# A minibinder against bacterial phosphomannomutase/phosphoglucomutase

The binder covers a largely nonpolar helical face of bacterial phosphomannomutase/phosphoglucomutase, bordered by a strand edge and several loops. Structures and changes in binding alike come from computation rather than measurement.

Target sequence: MIGLIGAELVRRNGGGSVVYDLRASRAVPEYISEAGGEAIRTGVGTNFMMNSIKDSGALFAGELSGHYYYGDMYASDNALRTALEAINVVANAGGTSLSKLIKPLCRYALSGEINLKVNEIQSTLQKLEEAVAGGTKEHIDGLSVSFNEWWFAARGSQTEPVLRLTVGAVSPSILEDRTRHLIEIIEK

Starting binder, 66 residues: HNPLKITIKPPKKVLDNEYQIILEIKFIFNTGYAYLIILTFDKDKDGKVISSSFQFREITEDEYNQ

Folding the sequences together gives this model.
Amino acid sequence: MIGLIGAELVRRNGGGSVVYDLRASRAVPEYISEAGGEAIRTGVGTNFMMNSIKDSGALFAGELSGHYYYGDMYASDNALRTALEAINVVANAGGTSLSKLIKPLCRYALSGEINLKVNEIQSTLQKLEEAVAGGTKEHIDGLSVSFNEWWFAARGSQTEPVLRLTVGAVSPSILEDRTRHLIEIIEK
Amino acid sequence: HNPLKITIKPPKKVLDNEYQIILEIKFIFNTGYAYLIILTFDKDKDGKVISSSFQFREITEDEYNQ
């Protein structure tokens, strides 16, 4: 829903920014850009979302967890407005179902969030960064690395000795191979 | 035939100072497509909404009627 609602708000405004979290599909920033907007990637959680809206002046921010935030509502989450925006998306789709509307956003295979017990989060993140070469790296909320055909994000839990891994790829076979390799690195 | 069904579940205590309220909204269009919206509100002991979340999915006509 981040992409569908975000693109609608961008079209309605004639441009603007949409914030998304690092767990979301690469299709989200692609879809927002196709609508004439700018996508802004941030870390997971309310603080990252609210700060990103305040810093960028974004119209909208969405988390994979189902929290959605609006720039014109003091960067607070608002499920009631999100429900109204979602109803308008399907009502205005000219008889097209939600399943068909979301299909352009289903471009990639996604692992979901994988939780792995680790001895020390920061040393494990450093081990991942050293083991992975040739990608574009970001350190917004842990480690994020992007390649042409796949990407991943690894973030530490605030409360547990747990590393949270999210992987995406252009195909299920690449997803499976890369996810297994990353887990082997993390667990050693 | 555009019936709207709204269900409010009883508040659930999740922590000593935190309550959760869930709204389920089911609706159907003349096209035959039916939908479920689930709104979840987390409230503190003073009744202040501290977060809200949204889920949205297509459902079957059987699910709409239940």

The target's helix presents Ala79, Leu80, Thr82, Ala83, Ala86, Ile87, Val90 and Ala91. Beside it lie the strand from Gly66 to Tyr68, the terminal Met1, and a loop from Gly94 to Ser97 that leads into Leu98. The binder lays its third, fourth and fifth strands across this surface. Each trial changes the binder and is compared with the reference, the best design up to that point.

## Trial 1: Ser52 to Thr

The predicted verdict on Ser52 to Thr is neutral. In the fifth strand, serine hydrogen-bonds through its backbone to the target's Asp77 and also bonds to the backbone of Ala79. Threonine keeps both bonds, adds a backbone bond to His67 and packs against Ala79. These additions bring no evident benefit, and serine stays.

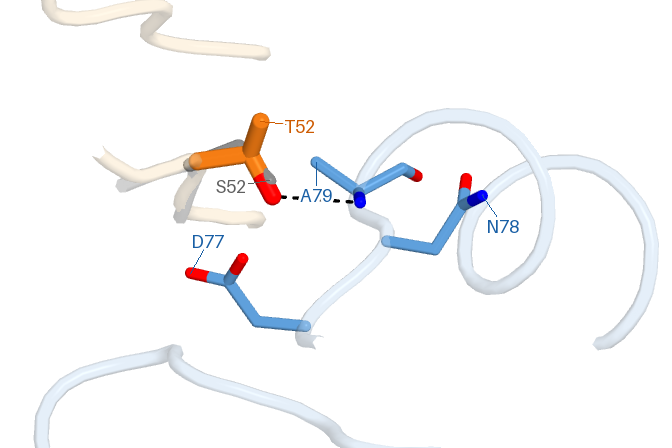
Ser52 to Thr beside the target's Asp77, Asn78 and Ala79, with the old side chain gray, the new one orange and target residues blue. Throughout, dashed lines are the polar contacts of just the one model drawn; the text follows the consensus of the predictions, so the two can differ.

## Trial 2: Phe54 to Met and Phe56 to Leu

Following Phe54 to Met and Phe56 to Leu, the binder is predicted to bind more strongly. Both sit in the fifth strand. Met54 keeps the backbone bond to the target's Gly66 and the packing on Ala79, Thr82 and Ala83, but gives up Met1, Tyr68 and Ala86. Leu56 retains only Met1, releasing Ala86, Val90 and Leu98.

Elsewhere, the binder's Phe29, Thr31 and Tyr33 gain contacts with the target's Gly95 and Thr96, while Glu58 loses its bonds to Ser99. Slimmer side chains may let the sheet settle toward that loop, though neither change can be credited alone. Both enter the reference.

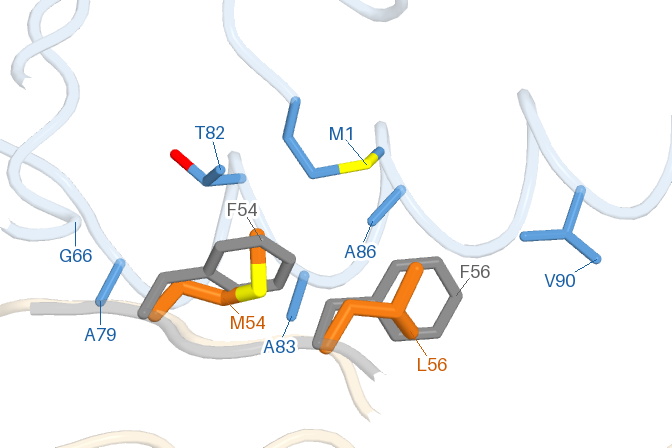
Phe54 to Met and Phe56 to Leu, with the target's Met1, Gly66, Ala79, Thr82, Ala83, Ala86 and Val90.

## Trial 3: Tyr35 to Phe and Met54 to Gln

Tyr35 to Phe with Met54 to Gln is likely a major setback, and the model cannot place the variant reliably. In the reference, fourth-strand Tyr35 packs on the target's Val90 and Leu98 and bonds to the backbone of Thr96 and Leu98. Phenylalanine lacks the hydroxyl for such bonds, while glutamine brings a polar amide to methionine's site among alanines. Either could be responsible, and neither is kept.

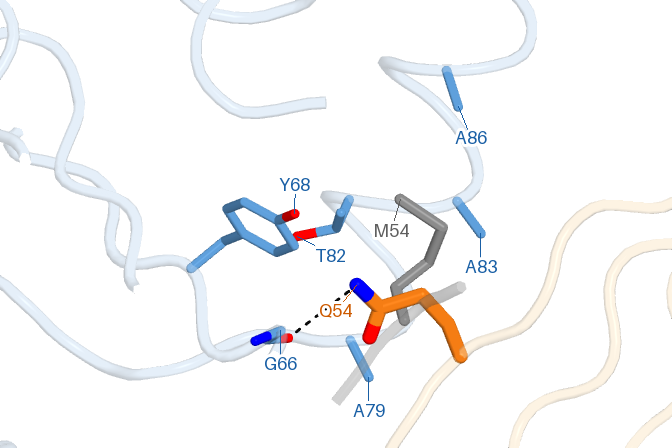
Met54 to Gln near the target's Gly66, Tyr68, Ala79, Thr82, Ala83 and Ala86.

## Trial 4: Ser52 to Ala

With Ser52 changed to Ala, predicted affinity roughly matches the reference. Serine's bonds to the target's His67, Asp77 and Ala79 give way to glancing contacts, and the binder's Met54 loses Ala79. The serine hydroxyl therefore appears dispensable, but the reference stands.

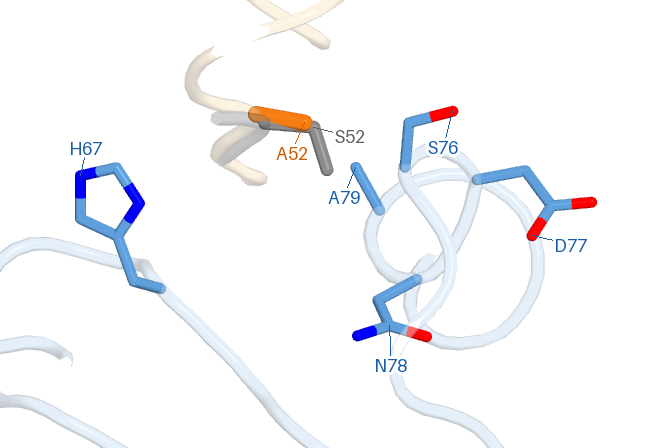
Ser52 to Ala with the target's His67, Ser76, Asp77, Asn78 and Ala79.

## Trial 5: Thr31 to His

For Thr31 to His, the call is that predicted binding is down. This loop threonine packs on the target's Gly95 and bonds to its backbone; histidine keeps only the packing. The binder's Phe29 also loses Gly95, and Tyr35 loses its bonds to Thr96 and Leu98, although Phe27 and Tyr33 gain some packing. The bulkier ring seems to disturb the neighbouring hydrogen bonds. Threonine stays.

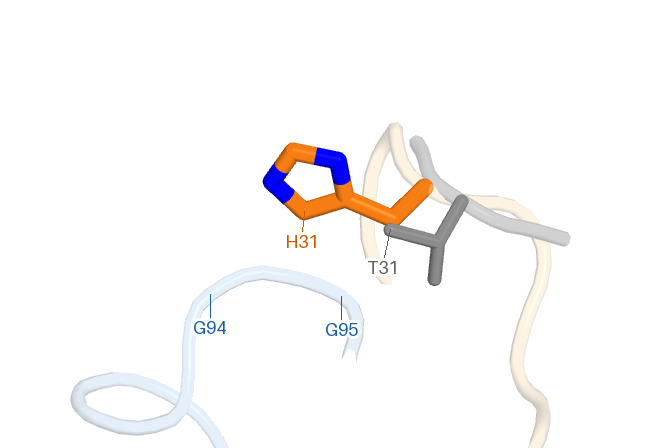
Thr31 to His beside the target's Gly94 and Gly95.

## Trial 6: Ile25 to Ala, Ile37 to Ala and Phe41 to Val

The computed verdict on Ile25 to Ala, Ile37 to Ala and Phe41 to Val is a loss. In the reference, Ile37 covers the target's Ala83 and Ile87, Phe41 covers Leu80, and Ile25 has no steady contact. The variant sits differently, with Ala25 on the target's Leu84, Ala37 grazing it and Val41 on Met73. Removing so much nonpolar bulk from the third and fourth strands probably undermines the original fit. The changes are dropped.

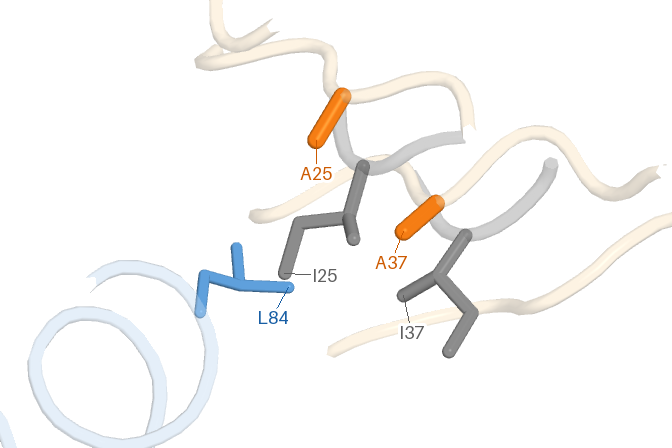
Ile37 to Ala and Ile25 to Ala near the target's Leu84, with the old binder laid onto the new pose.

## Trial 7: Pro3 to Arg and Ser52 to Thr

After Pro3 to Arg and Ser52 to Thr, the binder is expected to bind about as strongly as before. Neither residue at loop position 3 holds a target contact. Thr52 keeps the bonds to the target's Asp77 and Ala79 and packs on Ala79, but lacks the bond to His67. Threonine again looks interchangeable with serine, and the reference is unchanged.

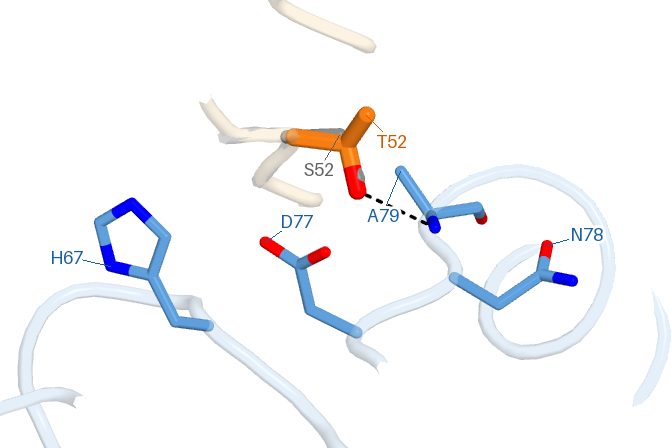
Ser52 to Thr with the target's His67, Asp77, Asn78 and Ala79.

## Trial 8: Phe29 to Ile, Ser52 to Asn and Glu58 to Leu

Together, Phe29 to Ile, Ser52 to Asn and Glu58 to Leu are likely a severe setback, leaving no dependable pose. Isoleucine replaces a third-strand ring that covers the target's Val90, Ala91 and Gly95. Asparagine enlarges the residue beside Asp77, and leucine lacks the carboxylate of Glu58, which bonds to the target's Leu98 backbone. The causes cannot be separated, and all three are discarded.

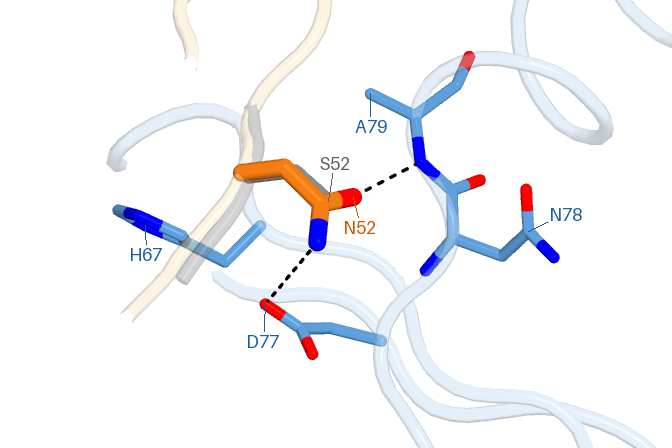
Ser52 to Asn beside the target's His67, Asp77, Asn78 and Ala79.

## Trial 9: Phe41 to Met and Met54 to His

With Phe41 to Met and Met54 to His, predicted affinity falls far below the reference, and the binder's placement is uncertain. Position 41 loses the ring that rests on the target's Leu80. Position 54 gains a polar ring where methionine packs on Ala79, Thr82 and Ala83. Either may spoil the nonpolar fit, and neither is retained.

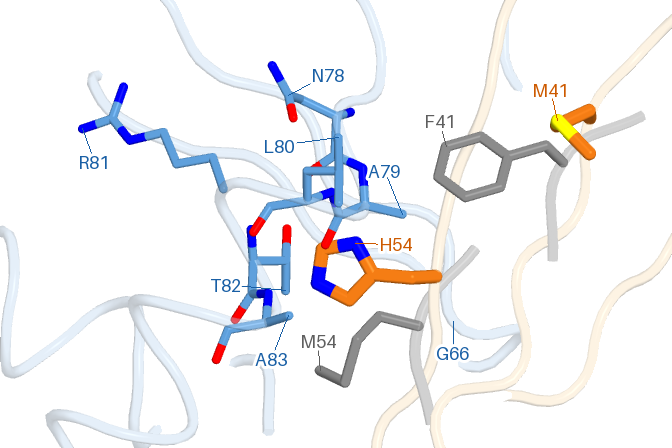
Met54 to His and Phe41 to Met, laid onto the earlier pose, with the target's Gly66 and Asn78 through Ala83.

## Trial 10: Ile25 to Phe, Ser51 to Glu and Met54 to Glu

The prediction for Ile25 to Phe, Ser51 to Glu and Met54 to Glu is that binding is sharply down, with no trustworthy pose. Ile25 has no steady contact, and fifth-strand Ser51 only brushes the target's His67 and Asp77. Glu51 might repel Asp77, while Glu54 would put a charge against the helix alanines. These remain untested explanations, and the changes are dropped.

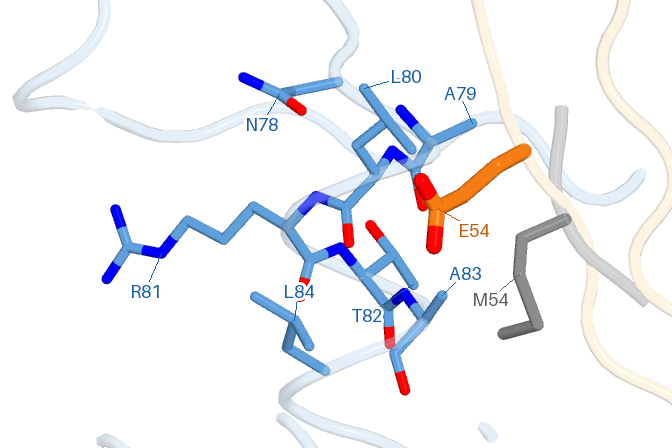
Met54 to Glu, laid onto the earlier pose, with the target's Asn78 through Leu84.

## Trial 11: Phe29 to Lys

The modelled verdict on Phe29 to Lys is a large loss. Lysine still packs on the target's Val90 and Ala91, trades Gly95 for Gly94, and bonds to the backbone of Val90 and Gly94. The binder's Phe27 and Leu56 also gain packing. However, Thr31 loses its bond to the target's Gly95, and Tyr33 and Tyr35 both lose Thr96.

The ring apparently covers the helix end and supports its neighbours in a way that a flexible, charged chain cannot, despite new hydrogen bonds. Phenylalanine stays.

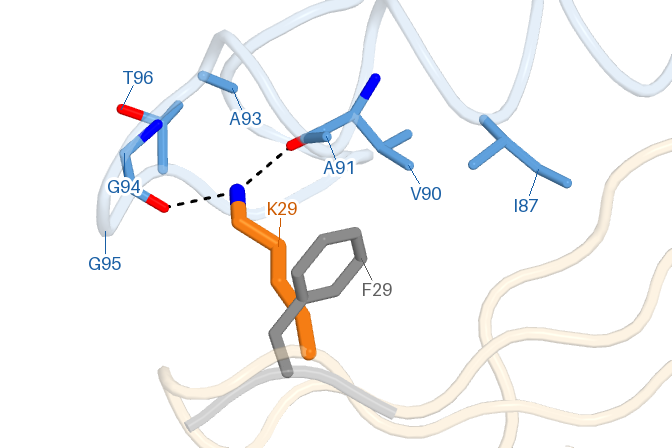
Phe29 to Lys with the target's Ile87, Val90, Ala91 and Ala93 through Thr96.

## Trial 12: Phe41 to Tyr and Met54 to Tyr

Following Phe41 to Tyr and Met54 to Tyr, the binder is predicted to bind far more weakly, and its pose is unresolved. The changes bring hydroxyls to positions that face the target's Leu80 and the Ala79, Thr82 and Ala83 patch. Since the starting binder accommodates Phe54, a ring alone is an unlikely explanation; added polarity or length at either site is more plausible. Neither change is kept.

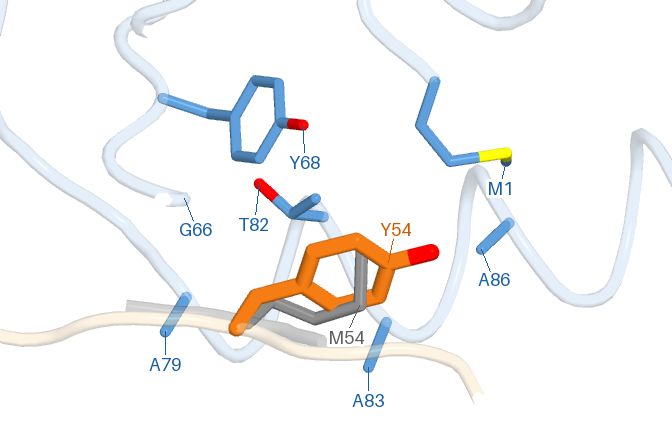
Met54 to Tyr with the target's Met1, Gly66, Tyr68, Ala79, Thr82, Ala83 and Ala86.

## Trial 13: Tyr33 to Phe

Tyr33 to Phe is likely to make little difference. Both rings pack from the fourth strand onto the target's Thr96 and Ser97, and the binder's Ser52 gains a bond to Asp77. The ring seems to do the work here without needing the hydroxyl. The reference keeps tyrosine.

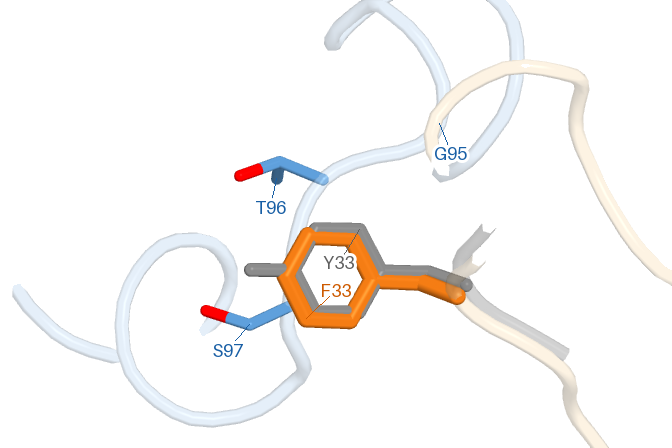
Tyr33 to Phe beside the target's Gly95, Thr96 and Ser97.

## Trial 14: Ile21 to Gln, Lys26 to Leu and Gln55 to Met

With Ile21 to Gln, Lys26 to Leu and Gln55 to Met, predicted affinity rises above the reference. None of these strand residues has a steady target contact beforehand, and afterwards only Met55 grazes the target's Ser65 and Gly66. Elsewhere, the binder's Leu4 gains Ala91 and Gly94 and Phe27 gains Val90, while Leu39 loses Ala83. The benefit may be indirect, through the seating of the sheet, and cannot be assigned to one change. All three are carried forward.

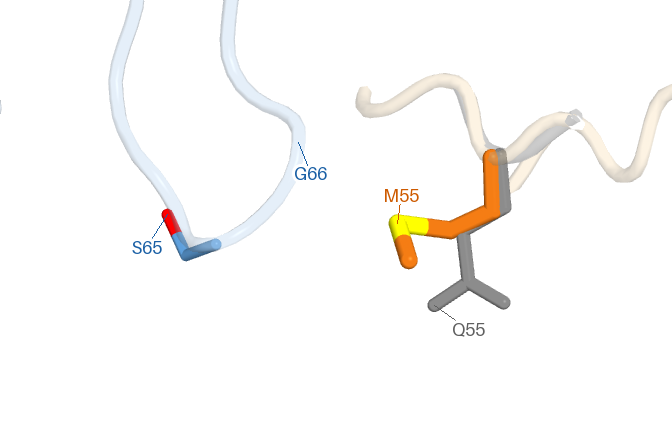
Gln55 to Met near the target's Ser65 and Gly66.

## Trial 15: Phe27 to Leu, Ile37 to Ser and Ser51 to Thr

For Phe27 to Leu, Ile37 to Ser and Ser51 to Thr, computed binding is steeply down. Leu27 keeps the target's Ile87 but loses Val90. Ser37 merely skims Ala83, where isoleucine covers Ala83 and Ile87. Thr51 remains as marginal as serine, and the binder's Phe41 gains Ala79. Thinner nonpolar cover around Ile87 is the likeliest cause, though no change is isolated. The reference stands.

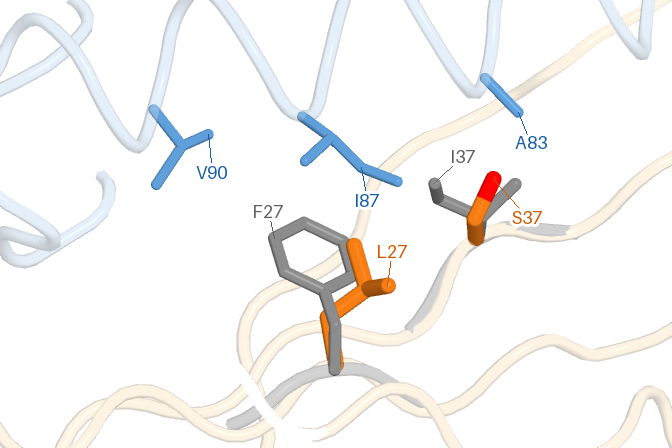
Phe27 to Leu and Ile37 to Ser with the target's Ala83, Ile87 and Val90.

## Trial 16: Tyr35 to Met and Ser51 to Tyr

The predicted verdict on Tyr35 to Met with Ser51 to Tyr is a heavy loss, with no reliable placement. Methionine supplies neither the ring that lies on the target's Val90 and Leu98 nor a hydroxyl for the backbone from Thr96 to Leu98. Tyr51 could also crowd His67 and Asp77. Both changes are set aside.

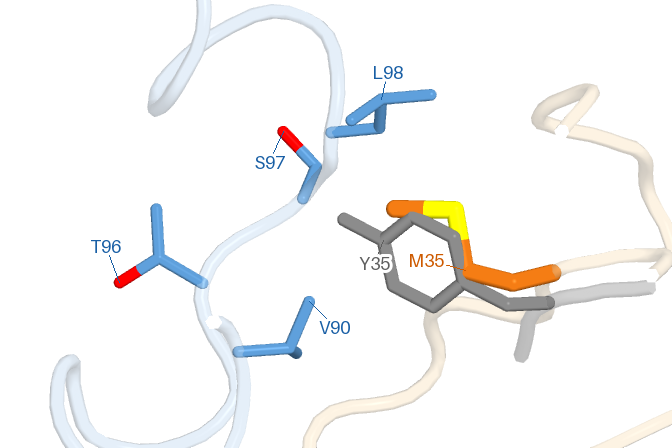
Tyr35 to Met with the target's Val90, Thr96, Ser97 and Leu98.

## Trial 17: Tyr64 to Phe

Following Tyr64 to Phe, the binder is expected to bind more strongly. This position lies in the binder's helix, and neither residue makes a steady target contact. The binder's Phe27 loses the target's Val90, and Tyr35 loses a bond to Ser97, so the contacts do not explain the gain. Phe64 joins the reference.

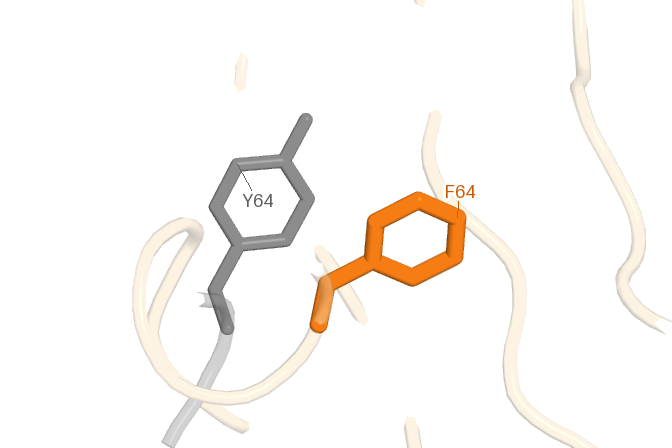
Tyr64 to Phe, with no target residue close enough to be drawn.

## Trial 18: Leu4 to Val, Ser51 to Ile and Ser53 to Asn

Leu4 to Val, Ser51 to Ile and Ser53 to Asn are likely a large setback, and no convincing pose emerges. Valine shortens the loop residue that reaches the target's Ala91 and Gly94. The other changes enlarge serines at the target's strand edge, where Ser53 packs on Gly66 and His67. Lost reach or crowding could each contribute, and none is kept.

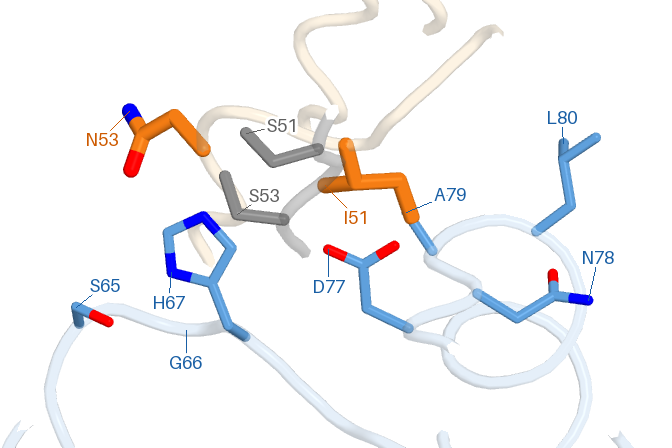
Ser51 to Ile and Ser53 to Asn, laid onto the earlier pose, with the target's Ser65 through His67 and Asp77 through Leu80.

## What the target asks of a binder

The best design is the reference from trial 17, carrying Gln21, Leu26, Met54, Met55, Leu56 and Phe64. It is predicted to bind far better than the starting design, with a confidently modelled interface.

Final binder: HNPLKITIKPPKKVLDNEYQQILEILFIFNTGYAYLIILTFDKDKDGKVISSSMMLREITEDEFNQ

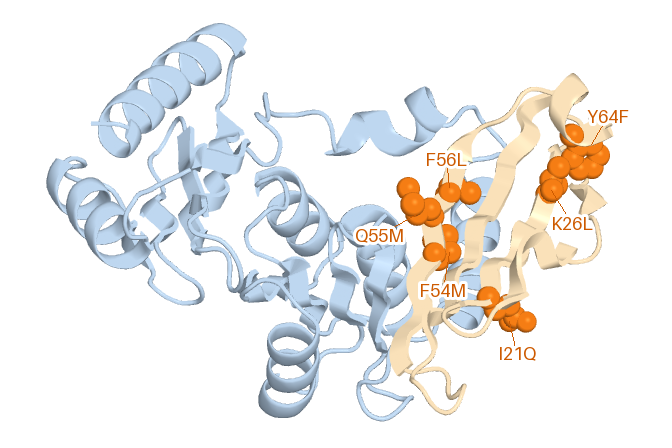
The final complex, with the target pale blue, the binder pale orange and side chains that differ from the start as orange spheres.

The predictions favor substantial nonpolar cover along the target's helix: the binder's Phe41 on Leu80, Leu39 on Ala79, Ile37 and Phe27 around Ile87, and Phe29 on Val90 and Ala91. Met54, paired with Leu56, suits the alanine-rich patch while its backbone bonds to the target's Gly66.

At the target's loop from Gly95 toward Leu98, the favored designs bond to the backbone through the binder's Thr31, Tyr35 and Glu58. Binder position 33 accepts either tyrosine or phenylalanine, and position 52 accepts serine, threonine or alanine.

The clearest changes to avoid are lysine at binder position 29 and histidine at 31, each tested alone. Combined changes also argue, less directly, against polar residues at 54, replacing Tyr35 or Phe41, shrinking Ile37 and enlarging Ser51. Extra contacts do not guarantee stronger predicted binding, and positions outside the interface can still improve it.